# Shaping a nanobody against conjugal transfer protein TraR

The target was conjugal transfer protein TraR from Micromonosporaceae, possibly a single domain of it.

Target sequence: MLSRQDQLDALRAVLEEQFQRQTEELTELTVYSGDPERNGYDPHEIATRIATTRQTLAETTQALQRMAEGTYGRCEECQADIPVERLEIRPQARYCVACQRVRSA

Starting nanobody, numbered sequentially along the chain: QVQLQESGGGLVQAGGSLRLSCAASGSISRILETGWYRQAPGKLRELVAAITMYGSIRYADSVKGRFTISRDNAKNTVYLQMNSLKAEDTAVYYCNAIELRGGEVYQYWGQGTQVTVSS

Structure prediction before any mutation:
Amino acid sequence: MLSRQDQLDALRAVLEEQFQRQTEELTELTVYSGDPERNGYDPHEIATRIATTRQTLAETTQALQRMAEGTYGRCEECQADIPVERLEIRPQARYCVACQRVRSA
Amino acid sequence: QVQLQESGGGLVQAGGSLRLSCAASGSISRILETGWYRQAPGKLRELVAAITMYGSIRYADSVKGRFTISRDNAKNTVYLQMNSLKAEDTAVYYCNAIELRGGEVYQYWGQGTQVTVSS
């Protein structure tokens, strides 16, 4: 069985792959699809996808920064370990379930 | 903001080589990725090569083995060494940078440099 640190280290590769896909998507949305009327795309849908991709890319980058700083996988509110199962679903998570619930209320 | 300046384009015979440079200047925070795109007349702009802040590199299939991207962090400059050039490589080459600044992601483009490969 992998240790917690081994499981967290494996998530670095997941985040790096997401980073690459997100940068590719951002460029495609802004360059290849940047004339939505010419290509039949809905301008509002394109603008929404650009904003979402920018947000997601910033979150992915910040998670990689936390890995470099040694703080990845700790809740930023209460300092408890974030369950690996939560990080496997959402590697960008910053808070444990309890703290995320309070912030979302 | 970041300004990108390309240089090194020109006319070259097939089989020849060129080296493109992209210098970044201005108020620079954190560059996440720098890369090269190209656009031939009547075609969409396409990725040629990109290098991330983590050192990961990707290339378009059409240039693998012939082009090499590299970076000099001290000079904020990214290079594209283009060898074994073909007529199909004729295009305007654009430098692109993706920056994280104040929690926001921004993209910047240079004005482009023409590469023309004659037979």
């Amino acid at each position: 069985m992998l240790s917690r640190q081994d499981q967290l280290d494996a998530l670095r590769a997941v985040l790096e792959e997401q980073f690459q896909r997100q940068t590719e998507e951002l460029t495609e949305l802004t360059v290849y699809s940047g004339d939505p009327e010419r290509n039949g795309y809905d301008p509002h849908e394109i603008a929404t996808r650009i904003a979402t991709t920018r947000q997601t890319l910033a979150e992915t980058t910040q998670a990689l920064q936390r890995m470099a700083e040694g703080t990845y996988g700790r809740c930023e509110e209460c300092q408890a370990d974030i369950p690996v199962e939560r990080l496997e679903i959402r590697p960008q998570a910053r808070y444990c379930v309890a703290c995320q619930r309070v912030r979302s209320a | 903001q970041v300004q990108l300046q390309e240089s090194g384009g020109g006319l070259v015979q097939a089989g020849g080589s060129l080296r493109l440079s992209c210098a970044a200047s201005g108020s620079i925070s954190r560059i996440l990725e720098t890369g090269w795109y190209r656009q031939a007349p009547g075609k969409l702009r396409e990725l040629v090569a990109a290098i991330t802040m983590y050192g990961s590199i990707r290339y378009a299939d059409s240039v693998k083995g012939r082009f090499t991207i590299s970076r000099d962090n001290a000079k904020n400059t990214v290079y594209l060494q283009m060898n074994s050039l073909k007529a199909e490589d004729t295009a305007v080459y654009y430098c692109n940078a993706i920056e994280l600044r104040g929690g926001e992601v921004y993209q910047y483009w240079g004005q482009g440099t023409q590469v023309t490969v004659s037979s």

Every structure and every effect on binding described here was a computational prediction, and none was measured.

## CDR2 and its partners in the other loops

Step 1 combined R58I in CDR2 with Y106W in CDR3. The binder's Arg58 formed a salt bridge with target Glu24, while its Tyr106 only grazed target Arg54. Under this pair, predicted binding was far worse than that of the starting design. No reliable pose emerged. Loss of the salt bridge was a plausible cause, although the two substitutions could not be separated.

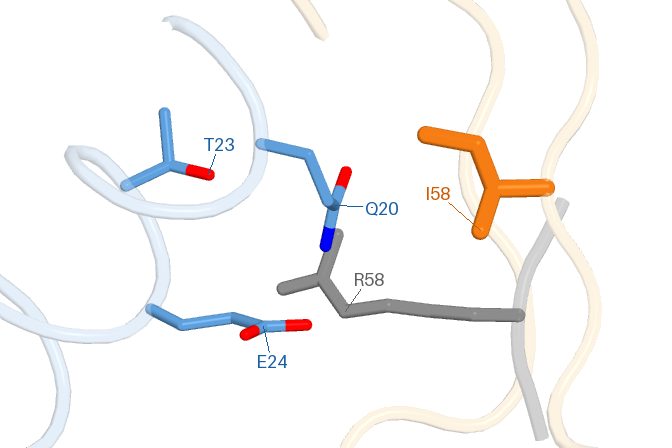
R58I near target Gln20, Thr23 and Glu24, with the old side chain gray, the new one orange and target residues blue. These views use one predicted model apiece and draw its polar contacts as dashes; the description keeps to bonds found in a majority of the models.

Step 2 paired Y54H in CDR2 with V105S in CDR3. The binder's Tyr54 lay against target Phe19 and Leu64. Its Val105 rested on target Arg54, Leu57 and Ala58, with a backbone hydrogen bond to that arginine. This variant was predicted to bind far more loosely, and it could not be placed with confidence. Both substitutions put smaller, more polar groups against largely nonpolar surfaces, which probably weakened the packing.

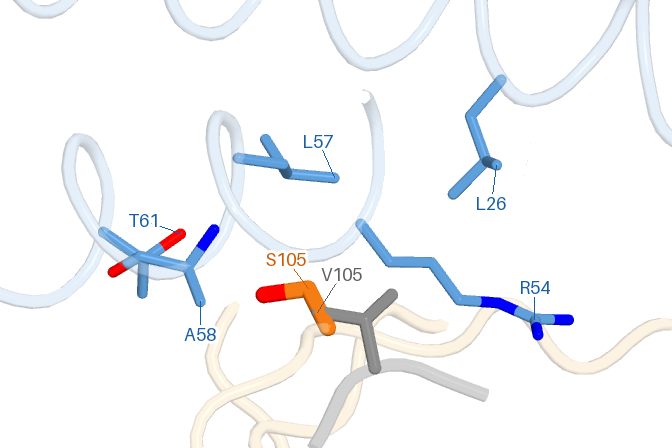
V105S beside target Leu26, Arg54, Leu57, Ala58 and Thr61.

Step 3 made T52N in CDR2, where the binder's threonine touched target Phe19. With this substitution, predicted binding went up, and Asn52 entered the working design. The asparagine touched the same ring, so the contacts did not explain the gain. A compact polar side chain without threonine's branch near the backbone may have suited the loop better.

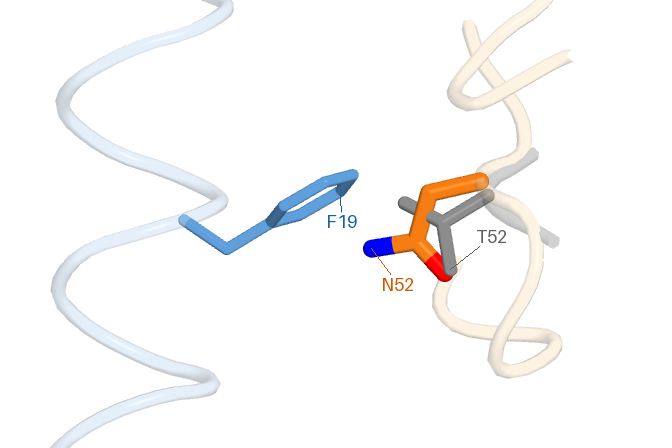
T52N beside target Phe19.

Step 4 joined L32E in CDR1 to Y54V. The binder's Leu32 sat against target Phe19 and Leu57, and its Tyr54 against target Phe19 and Leu64. When it came to this pair, modelled binding got far worse. In a shifted pose, Glu32 met target Thr61 and hydrogen-bonded to Gln65, while Val54 scarcely reached target Arg12 and Glu16. Binder Glu104 gained a salt bridge to target Arg54, but binder Glu33 lost its hydrogen bond to target Thr23. The new contacts apparently could not make up for stripping two hydrophobic partners from Phe19.

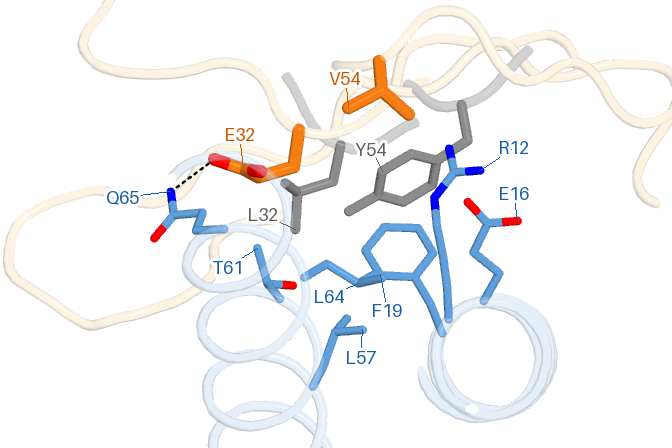
L32E and Y54V among target Arg12, Glu16, Phe19, Leu57, Thr61, Leu64 and Gln65.

## CDR3 beside target Ala58 and Thr61

Step 5 introduced L100F in CDR3, where the binder's leucine rested on target Ala58 and Thr61. The change seemed to help predicted binding and was carried forward with Asn52. Phe100 kept both contacts and added target Gln62, probably because a broad ring covered more of the helix surface. Elsewhere, binder Tyr54 reached target Glu16, and binder Ser56 gained a hydrogen bond to target Gln20.

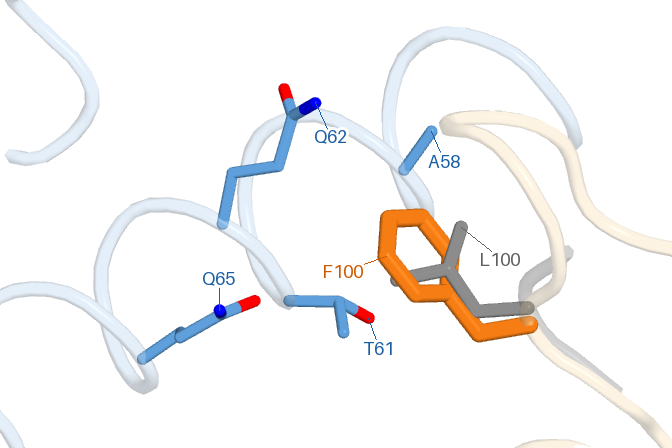
L100F beside target Ala58, Thr61, Gln62 and Gln65.

## The surface around target Phe19, Gln20 and Glu24

Step 6 combined S56T and R58Q in CDR2. The binder's Ser56 hydrogen-bonded to target Gln20, and its Arg58 paired with the charge of target Glu24. Under these substitutions, predicted binding was worse. Thr56 only brushed Gln20, while Gln58 held Glu24 through a hydrogen bond in place of the salt bridge. Either weakened polar contact could have accounted for the decline.

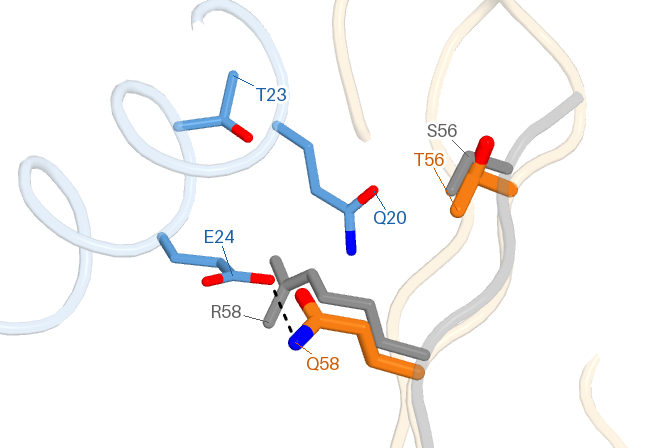
R58Q and S56T near target Gln20, Thr23 and Glu24.

Step 7 made Y54K, replacing a binder ring that touched target Glu16, Phe19 and Leu64. The lysine variant was expected to bind more loosely than the working design. Lys54 formed a salt bridge with Glu16 but left both hydrophobic residues, and binder Ser56 lost its hydrogen bond. A charge pair, which must compete with water, was apparently a poor exchange for the ring's packing.

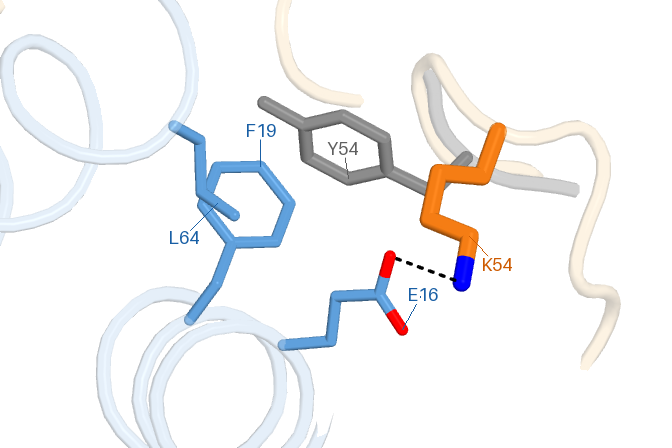
Y54K beside target Glu16, Phe19 and Leu64.

Step 8 coupled L32R with Y54F. The binder's leucine touched target Phe19 and Leu57, and its tyrosine spanned target Glu16, Phe19 and Leu64. With both substitutions made, computed binding stayed about level, and neither was kept. The pose nevertheless moved: Arg32 hydrogen-bonded to target Gln65, and Phe54 lay against target Arg12, Leu64 and Ala68. Binder Glu33 and Ser56 lost their hydrogen bonds, while binder Asn52 gained one to target Glu16. Gains and losses seemed to cancel in this alternative arrangement.

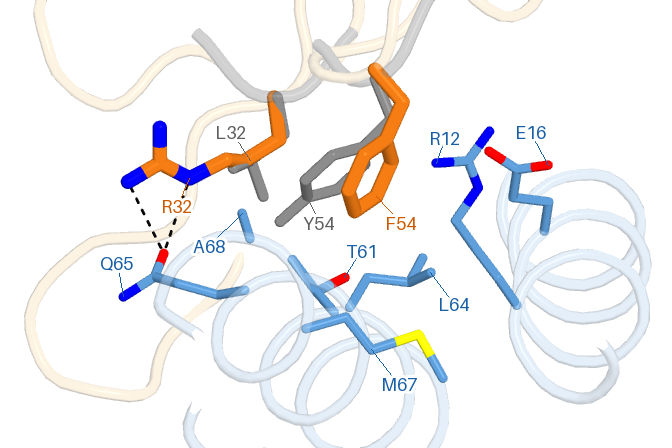
Y54F and L32R, with the old binder laid onto the new pose, among target Arg12, Glu16, Thr61, Leu64, Gln65, Met67 and Ala68.

Step 9 tried L32P alone, again replacing the binder leucine that touched target Phe19 and Leu57. When it came to proline, predicted binding got worse. Pro32 kept Phe19 but exchanged Leu57 for target Thr61 as the pose shifted, and binder Glu33 lost its hydrogen bond to target Thr23. Proline's short reach and constrained backbone may both have altered how CDR1 sat.

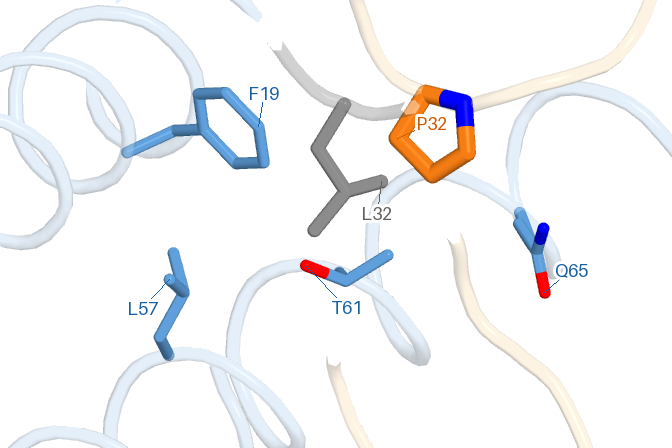
L32P near target Phe19, Leu57, Thr61 and Gln65.

Step 10 made N52Y, where the binder's asparagine leaned on target Phe19. In the prediction, this change seemed to hurt. Tyr52 retained Phe19, reached target Gln20 and hydrogen-bonded to target Glu24, yet the bond between binder Glu33 and target Thr23 disappeared. The bulky ring probably gained its own contacts at the expense of the surrounding fit.

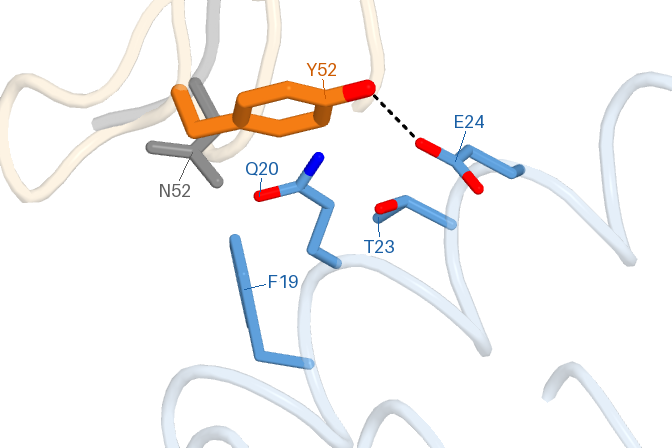
N52Y beside target Phe19, Gln20, Thr23 and Glu24.

Step 11 introduced Y54A at the binder tyrosine that covered target Glu16, Phe19 and Leu64. Under this substitution, modelled binding was worse. Ala54 made no persistent contact, and binder Ser56 again lost its bond to target Gln20. Together with the lysine result, this suggested that the ring both supplied packing and helped to position CDR2.

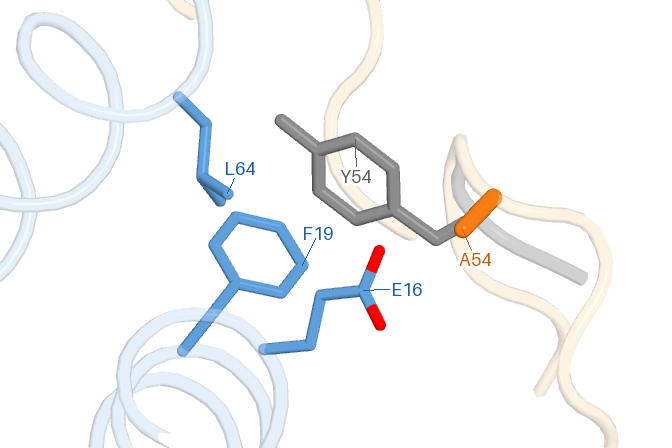
Y54A near target Glu16, Phe19 and Leu64.

## The nonpolar contacts at target Leu57 and Phe19

Step 12 made V105R in CDR3, where the binder's valine nestled against target Arg54, Leu57 and Ala58. The arginine variant was predicted to bind far more loosely. It had no dependable pose from which to read new contacts. A long, positive side chain was probably ill suited to a compact nonpolar site bordered by the target's own arginine.

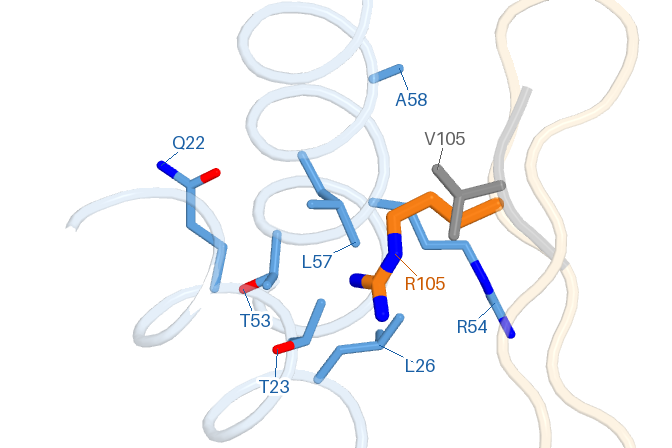
V105R, laid onto the earlier design's pose, among target Gln22, Thr23, Leu26, Thr53, Arg54, Leu57 and Ala58.

Step 13 tried N52L at the binder asparagine next to target Phe19. With leucine there, predicted binding went down sharply. Leu52 touched target Phe19 and Gln20, while binder Ser56 lost its hydrogen bond to that glutamine. These changes hardly explained so large a fall. Because leucine resembles asparagine in shape, the result suggested that polarity mattered here, consistent with the milder loss from the hydroxyl-bearing tyrosine.

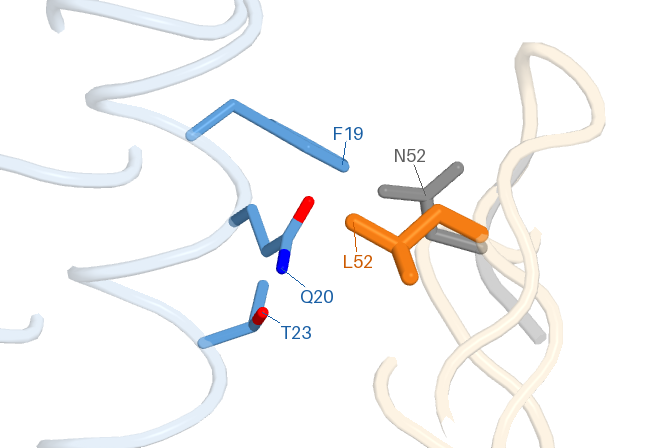
N52L beside target Phe19, Gln20 and Thr23.

Step 14 made L32T, where the binder's leucine bridged target Phe19 and Leu57. As for threonine at this position, computed binding got worse. Thr32 reached only Phe19, and binder Glu33 rested against target Thr23 without its hydrogen bond. Like proline, threonine appeared too short to span both hydrophobic residues.

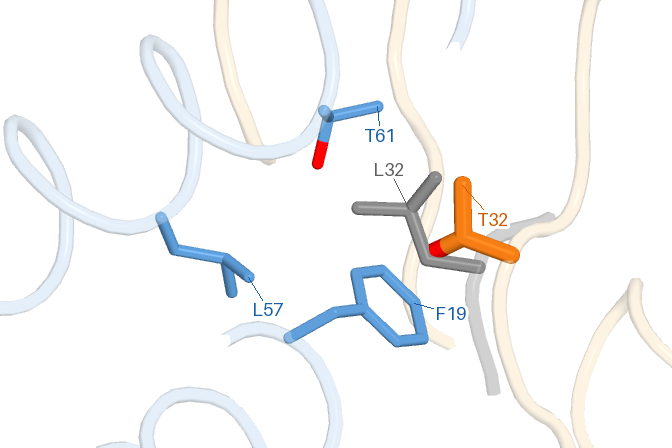
L32T near target Phe19, Leu57 and Thr61.

Step 15 combined Y54F and V105F. The binder's tyrosine contacted target Glu16, Phe19 and Leu64, and its valine target Arg54, Leu57 and Ala58. The pair seemed to hurt predicted binding greatly. Phe54 lost Phe19, while Phe105 lay on target Leu26, Leu57 and Ala58 with a backbone hydrogen bond to target Arg54. Binder Ser56 and Gln107 lost their respective bonds to target Gln20 and Thr30. Crowding by the larger residue at 105 was plausible, though this step did not isolate it.

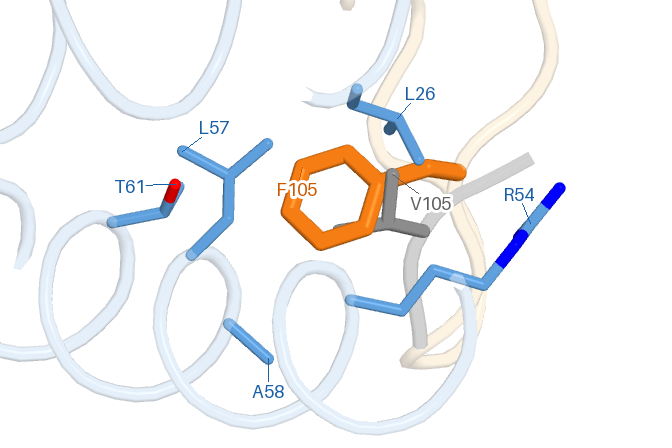
V105F among target Leu26, Arg54, Leu57, Ala58 and Thr61.

## The target helix from Thr23 to Thr30

Step 16 paired R30L in CDR1 with Q107L in CDR3. The binder's Arg30 only skimmed target Thr61 and Gln65, whereas its Gln107 touched target Leu26 and hydrogen-bonded to Thr27 and Thr30. Under this pair, predicted binding was better, and both joined the working design. Leu30 remained peripheral, Leu107 lay against all three of the glutamine's partners, and binder Phe100 extended to target Gln65. Threonine carries a methyl group as well as a hydroxyl, so this patch could plausibly favor a nonpolar partner, but the gain belonged to the pair.

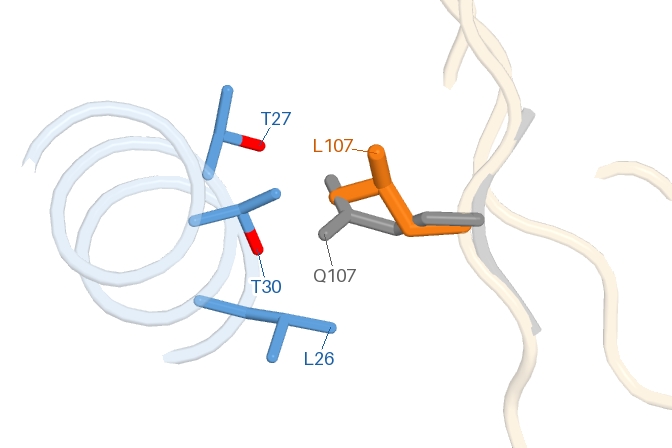
Q107L beside target Leu26, Thr27 and Thr30.

Step 17 joined Y54F to I98L in CDR3. The binder's Tyr54 covered target Glu16, Phe19 and Leu64, and its Ile98 touched target Thr23 and Leu26. This variant was predicted to bind much like the working design and was not adopted. Phe54 kept all three contacts, suggesting that the ring mattered more than the hydroxyl. Leu98 retained Thr23, but both it and binder Leu107 lost Leu26, at little apparent net cost.

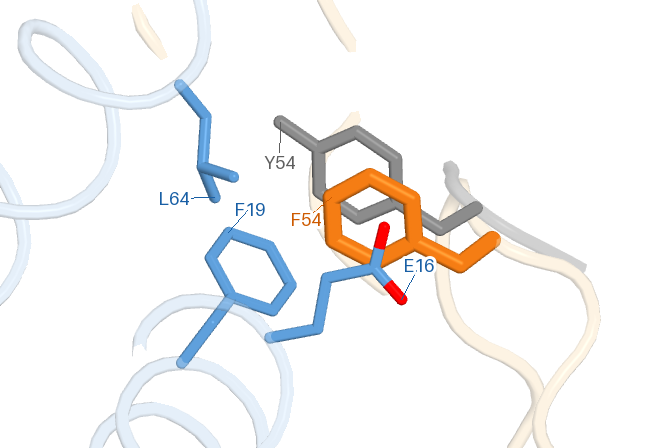
Y54F beside target Glu16, Phe19 and Leu64.

Step 18 combined R58E with N96S in CDR3. The binder's Arg58 lay along target Gln20 and formed the salt bridge with Glu24, while its Asn96 scarcely met target Thr27. With these substitutions, predicted binding went down. Glu58 placed a negative charge close to Glu24, Ser96 made no lasting contact, and binder Leu107 slipped off target Leu26. Repulsion in place of attraction was a likely contributor, though it was not tested alone.

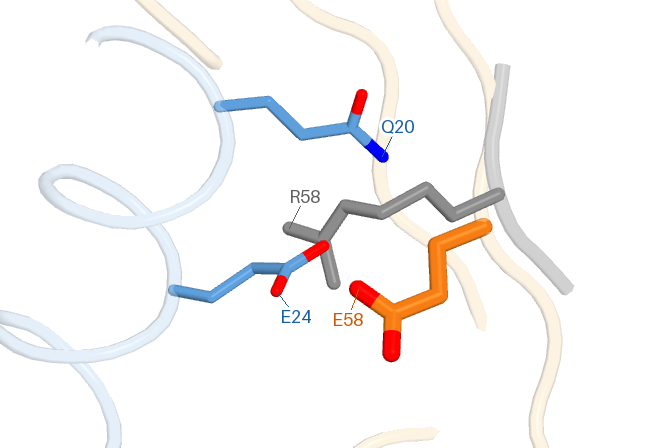
R58E near target Gln20 and Glu24.

Step 19 made Y106W and L107Y in CDR3. The binder's Tyr106 grazed target Arg54, and its Leu107 covered target Leu26, Thr27 and Thr30. When it came to this pair, modelled binding stayed about where it was, and the working design was unchanged. Trp106 remained marginal, while Tyr107 kept Leu26 and Thr30, and binder Asn96 gained a hydrogen bond to target Thr27. This edge of the interface appeared to have room for larger rings without rewarding them.

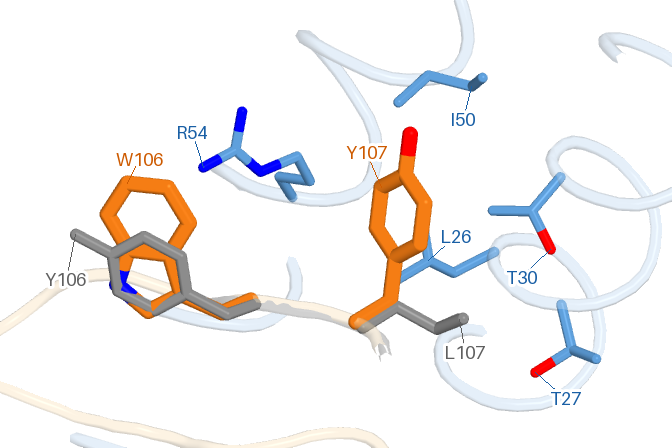
L107Y and Y106W near target Leu26, Thr27, Thr30, Ile50 and Arg54.

## The whole interface

The best design carried R30L, T52N, L100F and Q107L. It was predicted to bind far better than the starting nanobody, and its interface was modelled with confidence.

Final sequence: QVQLQESGGGLVQAGGSLRLSCAASGSISLILETGWYRQAPGKLRELVAAINMYGSIRYADSVKGRFTISRDNAKNTVYLQMNSLKAEDTAVYYCNAIEFRGGEVYLYWGQGTQVTVSS

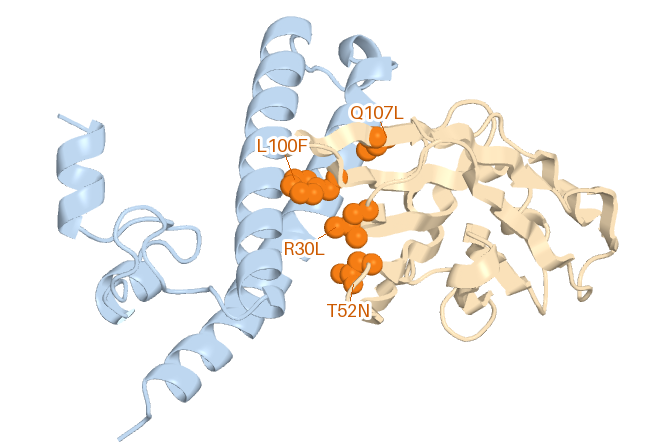
The final complex, with the target pale blue, the binder pale orange and side chains that differ from the start as orange spheres.

The predictions favored a binder that covered the target's helices with hydrophobic side chains of well-matched size. These were a leucine at binder position 32 to span target Phe19 and Leu57, an aromatic ring at 54 over target Phe19 and Leu64, a phenylalanine at 100 along target Ala58 to Gln65, and a compact valine at 105 against target Leu57 and Ala58. Leucine at 107 suited target Leu26, Thr27 and Thr30, although its benefit was seen only together with R30L. The binder's framework residues Tyr37, Arg45 and Trp109 extended the contact over target Thr27 and Val31 but were never varied.

Among polar positions, the predictions favored a small amide at binder position 52, serine at 56 bonded to target Gln20, and arginine at 58 opposite target Glu24. Every improvement also preserved the hydrogen bond from binder Glu33 to target Thr23. The predictions disfavored shortening residue 32, removing the ring at 54, placing leucine or tyrosine at 52, and placing arginine at 105. On the less certain evidence of paired substitutions, they also disfavored serine or phenylalanine at 105 and loss of the positive charge at 58.